Side-chain replacements in a minibinder against a red algal trafficking protein

The surface covered by the binder lay across helices, strands and loops of a trafficking protein particle complex subunit from Rhodophyta, and mixed hydrophobic side chains with polar and charged ones. No binding was measured; all structures and outcomes described here were computed predictions.

Target sequence: MLLSLFVVNKAGGLIYQQNFSDTAAKLSSNDYLRLASTFHSIQAISRQLSPAHSRFGFGIERIETDTFVLQAFQSQTGVKFVATASPETKNLKNFLRRVYDLYADYVLKNPFYELDMPIRCELWEVMLQLAVEEHQRSNS

Starting minibinder, 73 residues: SEEEMRRRVRKGMREFDRLFEEFVRRLGPDLSPEEVRRARRDARRELREALERGASPVEEVILFFQLLYKLVR

In silico complex, binder last:
């Protein structure tokens, strides 16, 4: 079961946050800001410290514990898509690629969207909700 | 149960160790072995205490990143 999604721009700004479930402790806006800034700092430091020897791309991609899984996907332009889910959840990497496709199609192609700003695209939210519902159904 | 809590703590500690080793590998040329050993010991103690207190999944993730960040600060 998907629990949350957050999106972080190349500069470390939180541009989207969404809770999908009541079964995990609900993430507050402050929780998302802390996650976004901390995750961005770690990814940036990982790149800085070993740019010539980076064999794993953009740093941390997956964390698994008994109570949750965190999966991350980073685009070539440095935008980070991060999902949290229950431990049994499958296909998170594919889900995040789909989220990126929705971002590209409904946010980046929106002529009124300013790059790197918070996402306020109604169609993005509709399409994202449909993708989430489909993923939850497939994983149930 | 106490067994379930210990299993959760053990798995959380293993995930942190994996992330810590990946991070040290990127830092390796710049850190002395003594610095790495001390940082690992201190980070593991802080993480174990939080997990034994029943840290939520969100708190666990935030703490992982904070402990890794201290390594380079």
């Amino acid at each position: 079961m998907l629990l949350s999604l957050f999106v972080v721009n190349k500069a470390g700004g939180l541009i989207y946050q969404q809770n999908f479930s009541d079964t995990a402790a609900k993430l507050s806006s402050n929780d998302y800001l802390r996650l976004a800034s901390t995750f961005h700092s770690i990814q940036a430091i990982s790149r800085q410290l070993s740019p010539a020897h980076s064999r794993f791309g953009f740093g941390i991609e997956r964390i698994e514990t008994d109570t949750f899984v965190l999966q991350a996907f980073q685009s070539q332009t440095g935008v980070k898509f991060v999902a949290t889910a229950s431990p049994e959840t499958k296909n998170l990497k594919n889900f995040l690629r789909r989220v990126y496709d929705l971002y590209a199609d409904y946010v980046l192609k929106n002529p009124f969207y300013e790059l790197d700003m918070p996402i306020r695209c109604e169609l993005w939210e509709v399409m994202l909700q449909l993708a989430v519902e489909e993923h939850q159904r497939s994983n149930s | 149960s106490e067994e379930e809590m210990r299993r959760r703590v053990r798995k959380g500690m293993r995930e942190f160790d994996r992330l810590f080793e990946e991070f040290v590998r990127r830092l390796g040329p710049d850190l002395s072995p003594e610095e790495v050993r001390r940082a690992r010991r201190d980070a593991r103690r802080e993480l174990r205490e939080a997990l034994e207190r029943g840290a939520s999944p969100v708190e666990e993730v935030i703490l992982f990143f904070q402990l890794l960040y201290k390594l380079v600060r």

Each trial was compared with the working design, the best obtained up to that point.

(1) For this binder, V58Q in helix 3 was predicted to help binding greatly. The starting design had no reliable pose, whereas the new Gln58 lay against target Ala25 and Leu27 and hydrogen-bonded to the Ala25 backbone. Its amide, which valine lacks, may have anchored the binder to this loop. The replacement was kept.

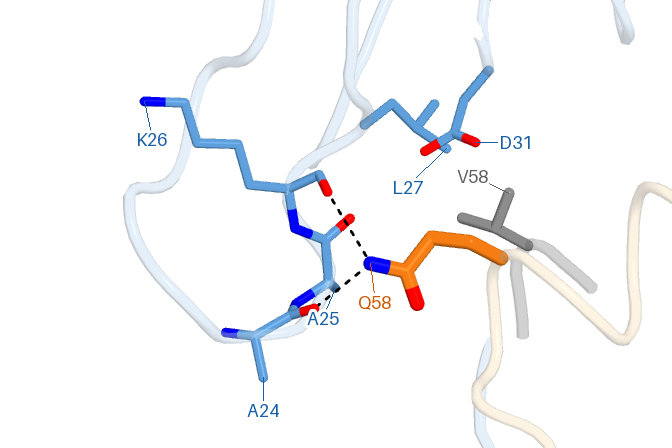
V58Q near target Ala25, Leu27 and Asp31, with the old side chain gray, the new one orange and target residues blue. Here and below, any dashes link polar atoms that lie close in one sampled model; only those that persist from model to model count as bonds in the text.

(2) Variant Y69A behaved in the model as a compromised binder. Tyr69, in helix 3, had rested against target Ser41 and Ile42, while alanine reached only Thr38. A methyl group was probably too small to cover this stretch of target helix, and tyrosine was retained.

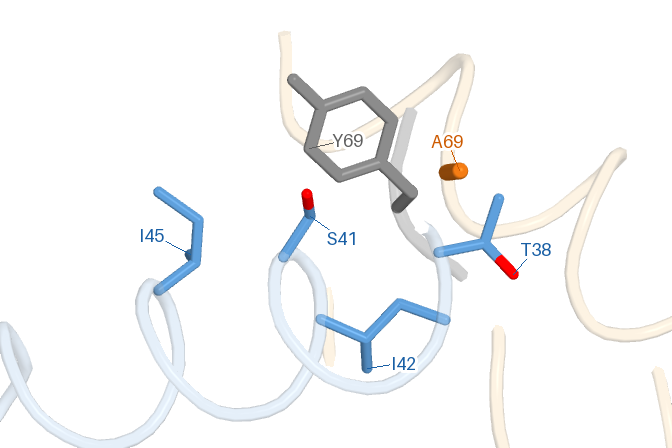
Y69A beside target Thr38, Ser41, Ile42 and Ile45.

(3) Predicted binding by the E60T/V61E/Y69F variant trailed far behind that of the working design. In helix 3, Glu60 had hydrogen-bonded to target Thr67, Val61 had touched Phe68, and Tyr69 had covered Ser41 and Ile42. No dependable pose remained. Placing a charge against Phe68 was a plausible cause, although the replacements could not be separated.

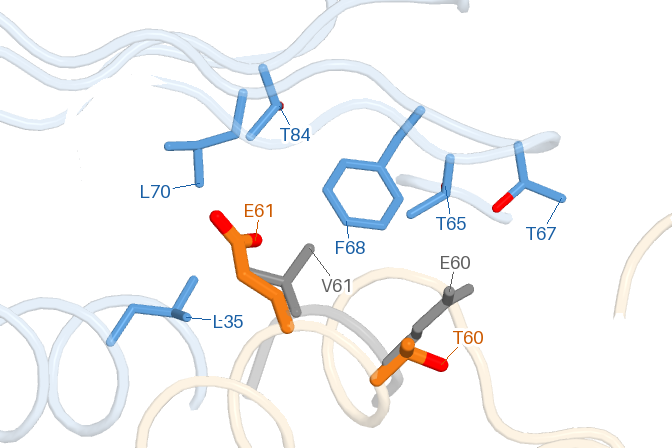
V61E and E60T, overlaid on the earlier pose, near target Thr65, Thr67 and Phe68.

(4) L27Q was predicted to hinder binding severely. The binder's Leu27, in helix 1, had met target Leu49, and with glutamine the model could not place the binder reliably. A polar amide presumably made a poor partner for that hydrophobic side chain.

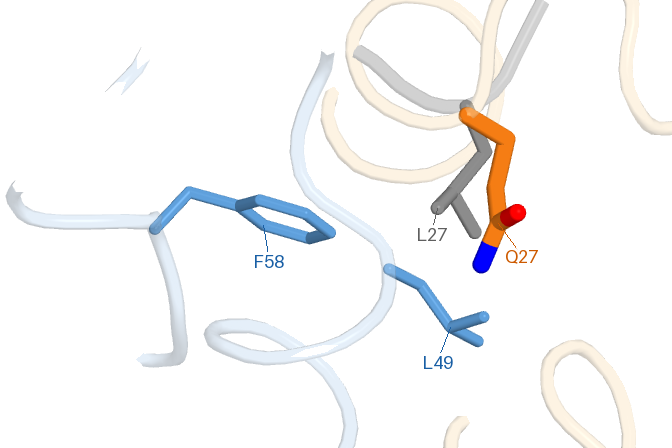
L27Q, overlaid on the earlier pose, beside target Leu49 and Phe58.

(5) Variant E15D/L19F/E60Y was modelled as a badly compromised binder, with no settled pose. In helix 1, Glu15 had hydrogen-bonded to the backbone of target Glu64 and Leu19 had contacted Ile63; Glu60 had bonded to target Thr67. Shortening one glutamate and exchanging the other for a ring may have broken these bonds, but no single cause was isolated.

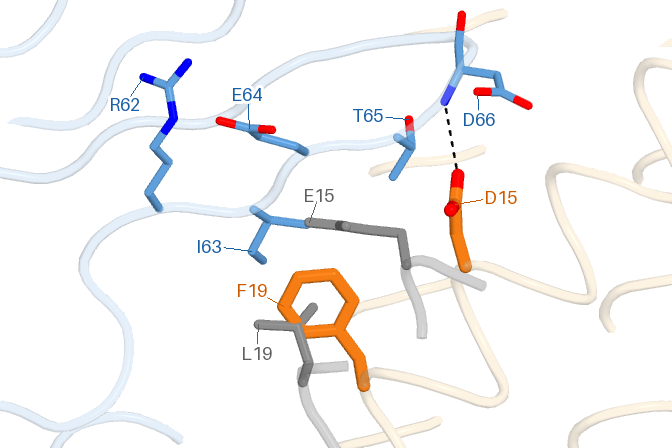
E15D and L19F alongside target Arg62 to Asp66.

(6) Computed binding by the R18E variant fell far below that of the working design. Arg18, in helix 1, had hydrogen-bonded to the backbone of target Arg62. A carboxylate cannot donate such a bond, which may explain why no credible pose survived.

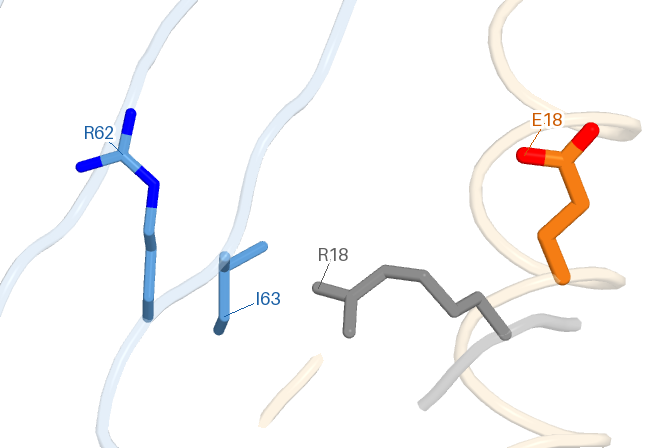
R18E next to target Arg62 and Ile63.

(7) Together, L27M, D30I and I62Y were predicted to hinder binding greatly. Binder Leu27 had touched target Leu49, and Ile62 in helix 3 had touched Leu35; Asp30, in a binder loop, had no stable contact. The variant's placement was uncertain. Tyrosine may have crowded target Leu35, though the other replacements could also have contributed.

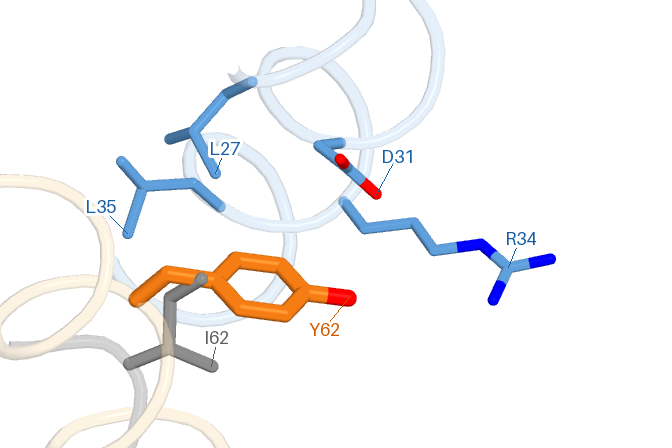
I62Y among target Leu27, Asp31, Arg34 and Leu35.

(8) Variant L19F/F23W/F64N behaved computationally as a much poorer binder, lacking a reliable pose. Leu19 and helix 3's Phe64 had both leaned on target Ile63, while Phe23 in helix 1 had met Ile42, Phe58 and Gly59. Enlarging two side chains and making another polar probably disturbed this hydrophobic patch.

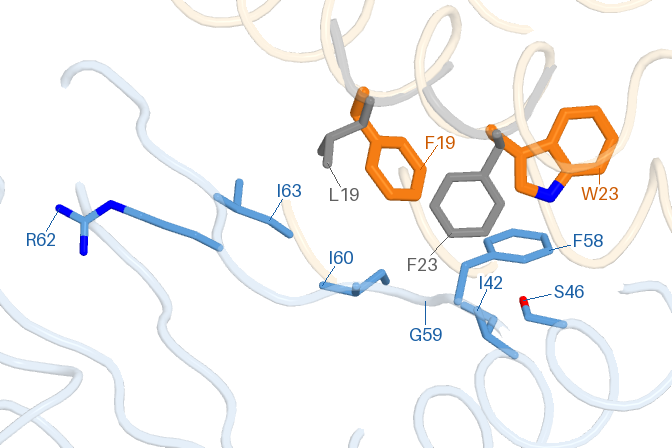
F23W and L19F, overlaid on the earlier pose, near target Ile42, Phe58, Gly59 and Ile63.

(9) Predicted binding by the E15R variant lagged far behind that of the working design, and the pose became indeterminate. Glu15 had lain along target Ile63 to Thr65, bonding to the Glu64 backbone. Arginine is longer and cannot accept a hydrogen bond from a backbone amide, so it may have fitted this strand edge poorly.

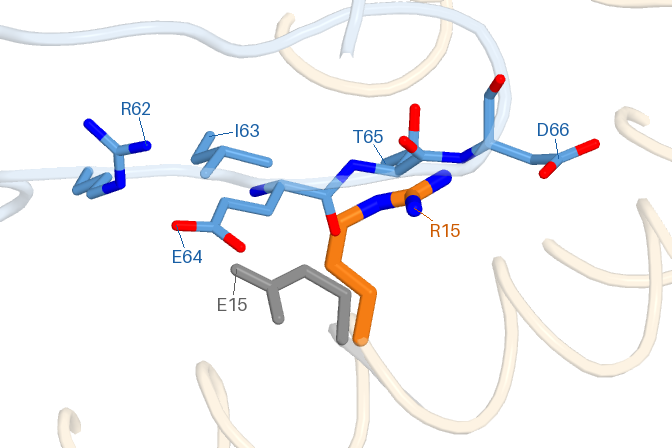
E15R, overlaid on the earlier pose, alongside target Arg62 to Asp66.

(10) For this binder, Q66E was expected to help binding greatly. Gln66, in helix 3, had only grazed target Arg34 and Thr38, whereas glutamate formed a salt bridge with Arg34. Because the two side chains are similar in shape, the gain probably came from charge. This variant became the working design.

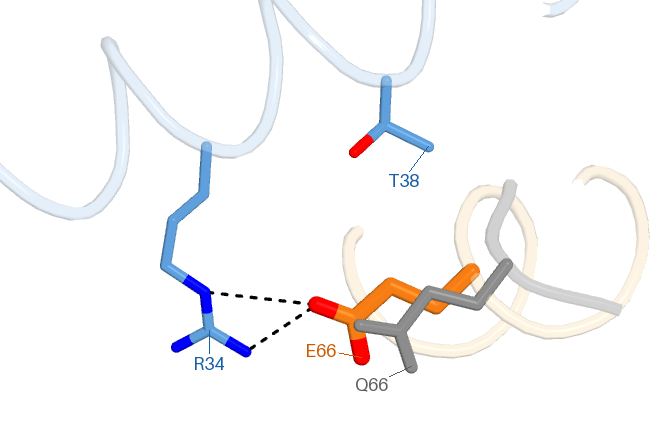
Q66E beside target Arg34 and Thr38.

(11) Variant G12Q/R26E/F65L behaved in the model as an improved binder. In helix 1, Gly12 had made no lasting contact, but Gln12 hydrogen-bonded to target Thr65, Thr67 and the Asp66 backbone. Position 26 exchanged target Phe58 for Phe56. In helix 3, Phe65 had sat among target Leu35, Thr38, Phe39, Ile60 and Leu70, while the smaller leucine met Ile42. The pose also shifted: binder Arg7 and Arg8 left target Asp66, binder Leu27 reached Ser46, and Gln58 gained contact with Leu3 and a hydrogen bond to Ser4. No replacement could be credited alone, and all three were carried forward.

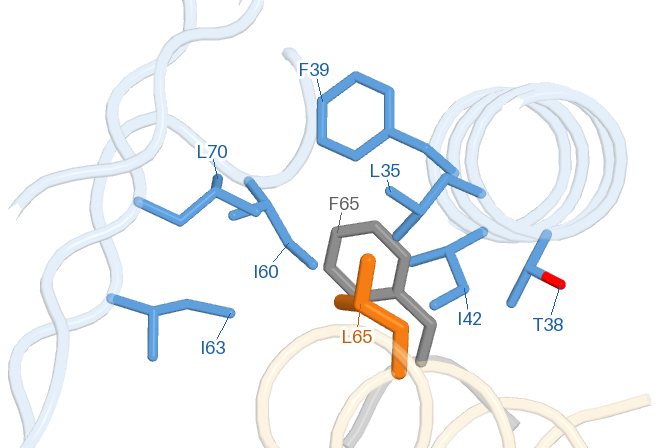
F65L among target Leu35, Thr38, Phe39, Ile42, Ile60 and Leu70.

(12) Modelled binding by the Q12R/E15T/Y69I variant was far weaker than that of the working design, with no trustworthy pose. Gln12 had bonded to the target's Thr65 to Thr67 loop, Glu15 had touched Thr65, and Tyr69 had spanned Thr38, Ser41, Ile42 and Ile45. Disturbing the loop contacts and removing the ring could each have contributed.

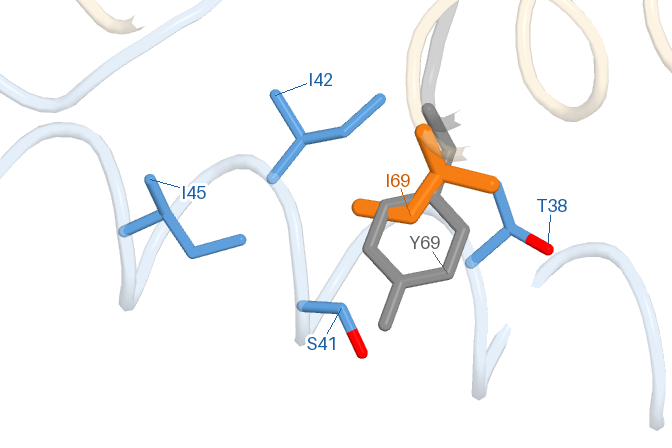
Y69I beside target Thr38, Ser41, Ile42 and Ile45.

(13) In combination, F23L, L27V and R73F were predicted to hinder binding severely. Phe23 had engaged target Ile42, Phe56 and Ile60, but leucine merely brushed Ser46. Val27 kept target Leu49 while losing Ser46 and Phe56, and the terminal Phe73 lost arginine's faint contact with Ile45. Binder Glu26 and Tyr69 also lost contacts, although Arg8 reached target Thr67. The smaller side chains at 23 and 27 probably left the hydrophobic patch underfilled.

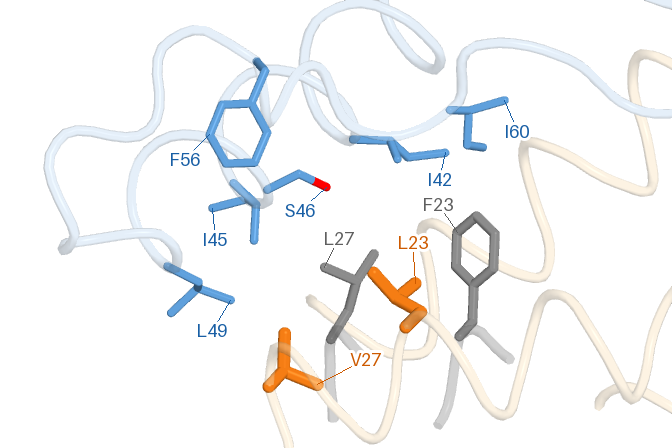
L27V and F23L near target Ile42, Ser46, Leu49, Phe56 and Ile60.

(14) Variant E22L/E26L/Y69E was computed to be a heavily compromised binder. Glu22, in helix 1, had touched target Phe56 and formed a salt bridge with Arg55, whereas leucine held no stable contact. Leu26 left Phe56 and only skimmed Ser50 and Phe58. Glu69 hydrogen-bonded to target Ser41 but lost Ile45. The missing salt bridge and a charge beside target Ile42 were both plausible causes.

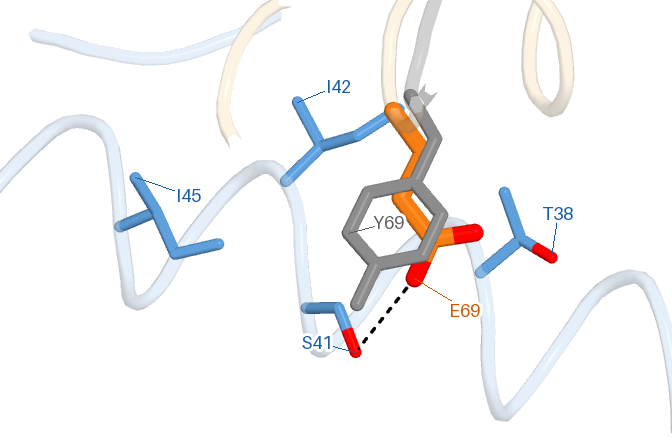
Y69E beside target Thr38, Ser41, Ile42 and Ile45.

(15) Predicted binding by the E66I variant trailed that of the working design by a wide margin. Isoleucine could not reproduce Glu66's salt bridge with target Arg34, and no reliable pose emerged. Together with trial 10, this suggested that the position favored a negative charge.

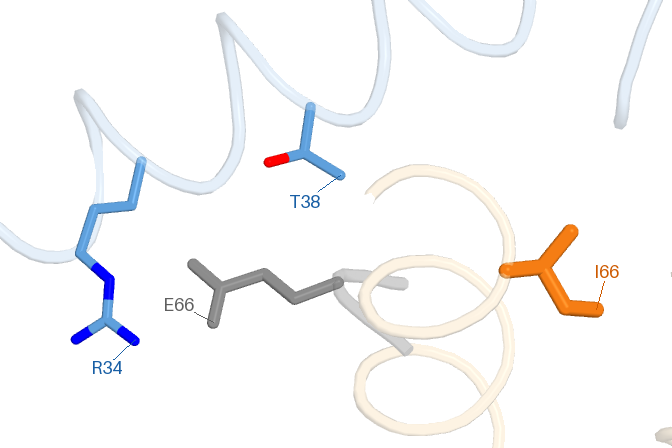
E66I, overlaid on the earlier pose, beside target Arg34 and Thr38.

(16) For this binder, L19Y was predicted to be roughly binding-neutral. Tyrosine preserved leucine's contact with target Ile63 and added a hydrogen bond to the Glu64 backbone, while binder Gln12 gained contact with Thr65. The contacts did not explain why these additions brought no benefit. Leucine was retained.

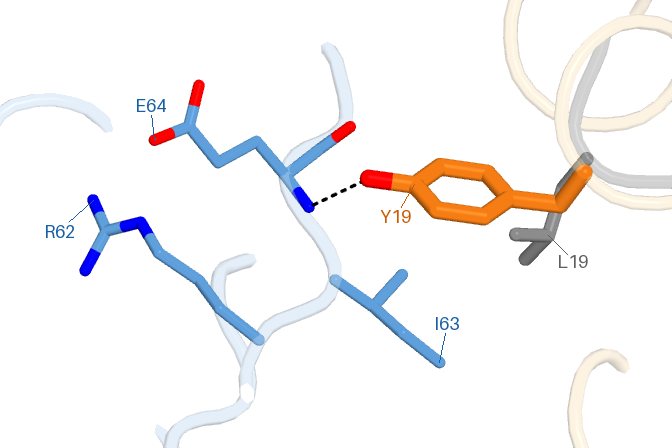
L19Y next to target Arg62, Ile63 and Glu64.

The best design overall came from trial 11 and carried G12Q, R26E, V58Q, F65L and Q66E. It had a confidently modelled interface and was predicted to bind far better than the starting design.

Final sequence: SEEEMRRRVRKQMREFDRLFEEFVRELGPDLSPEEVRRARRDARRELREALERGASPQEEVILFLELLYKLVR

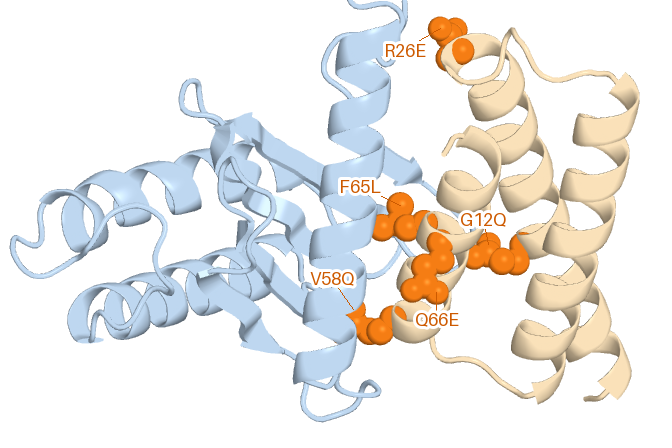
The final complex, with the target pale blue, the binder pale orange and side chains that differ from the start as orange spheres.

The predictions favored a hydrophobic center with polar contacts around it. The clearest preferences on the binder were glutamine at 58, hydrogen-bonding to target Ser4 and Thr84; glutamate at 66, paired with Arg34; leucine at 27, against Leu49; and a large side chain such as tyrosine at 69, over Ser41 and Ile42. Binder Glu15 and Arg18 were favored along target Glu64 and Thr65, and position 19 accepted leucine or tyrosine against Ile63. Combined replacements gave less certain support to binder Phe23, Val61, Ile62, Phe64 and Leu65 in the center, and to Gln12, Glu22, Glu26 and Glu60 around it. The model disfavored reversing the charge at binder position 15 or 18, a polar amide at 27, a hydrophobic side chain at 66, and truncation to alanine at 69.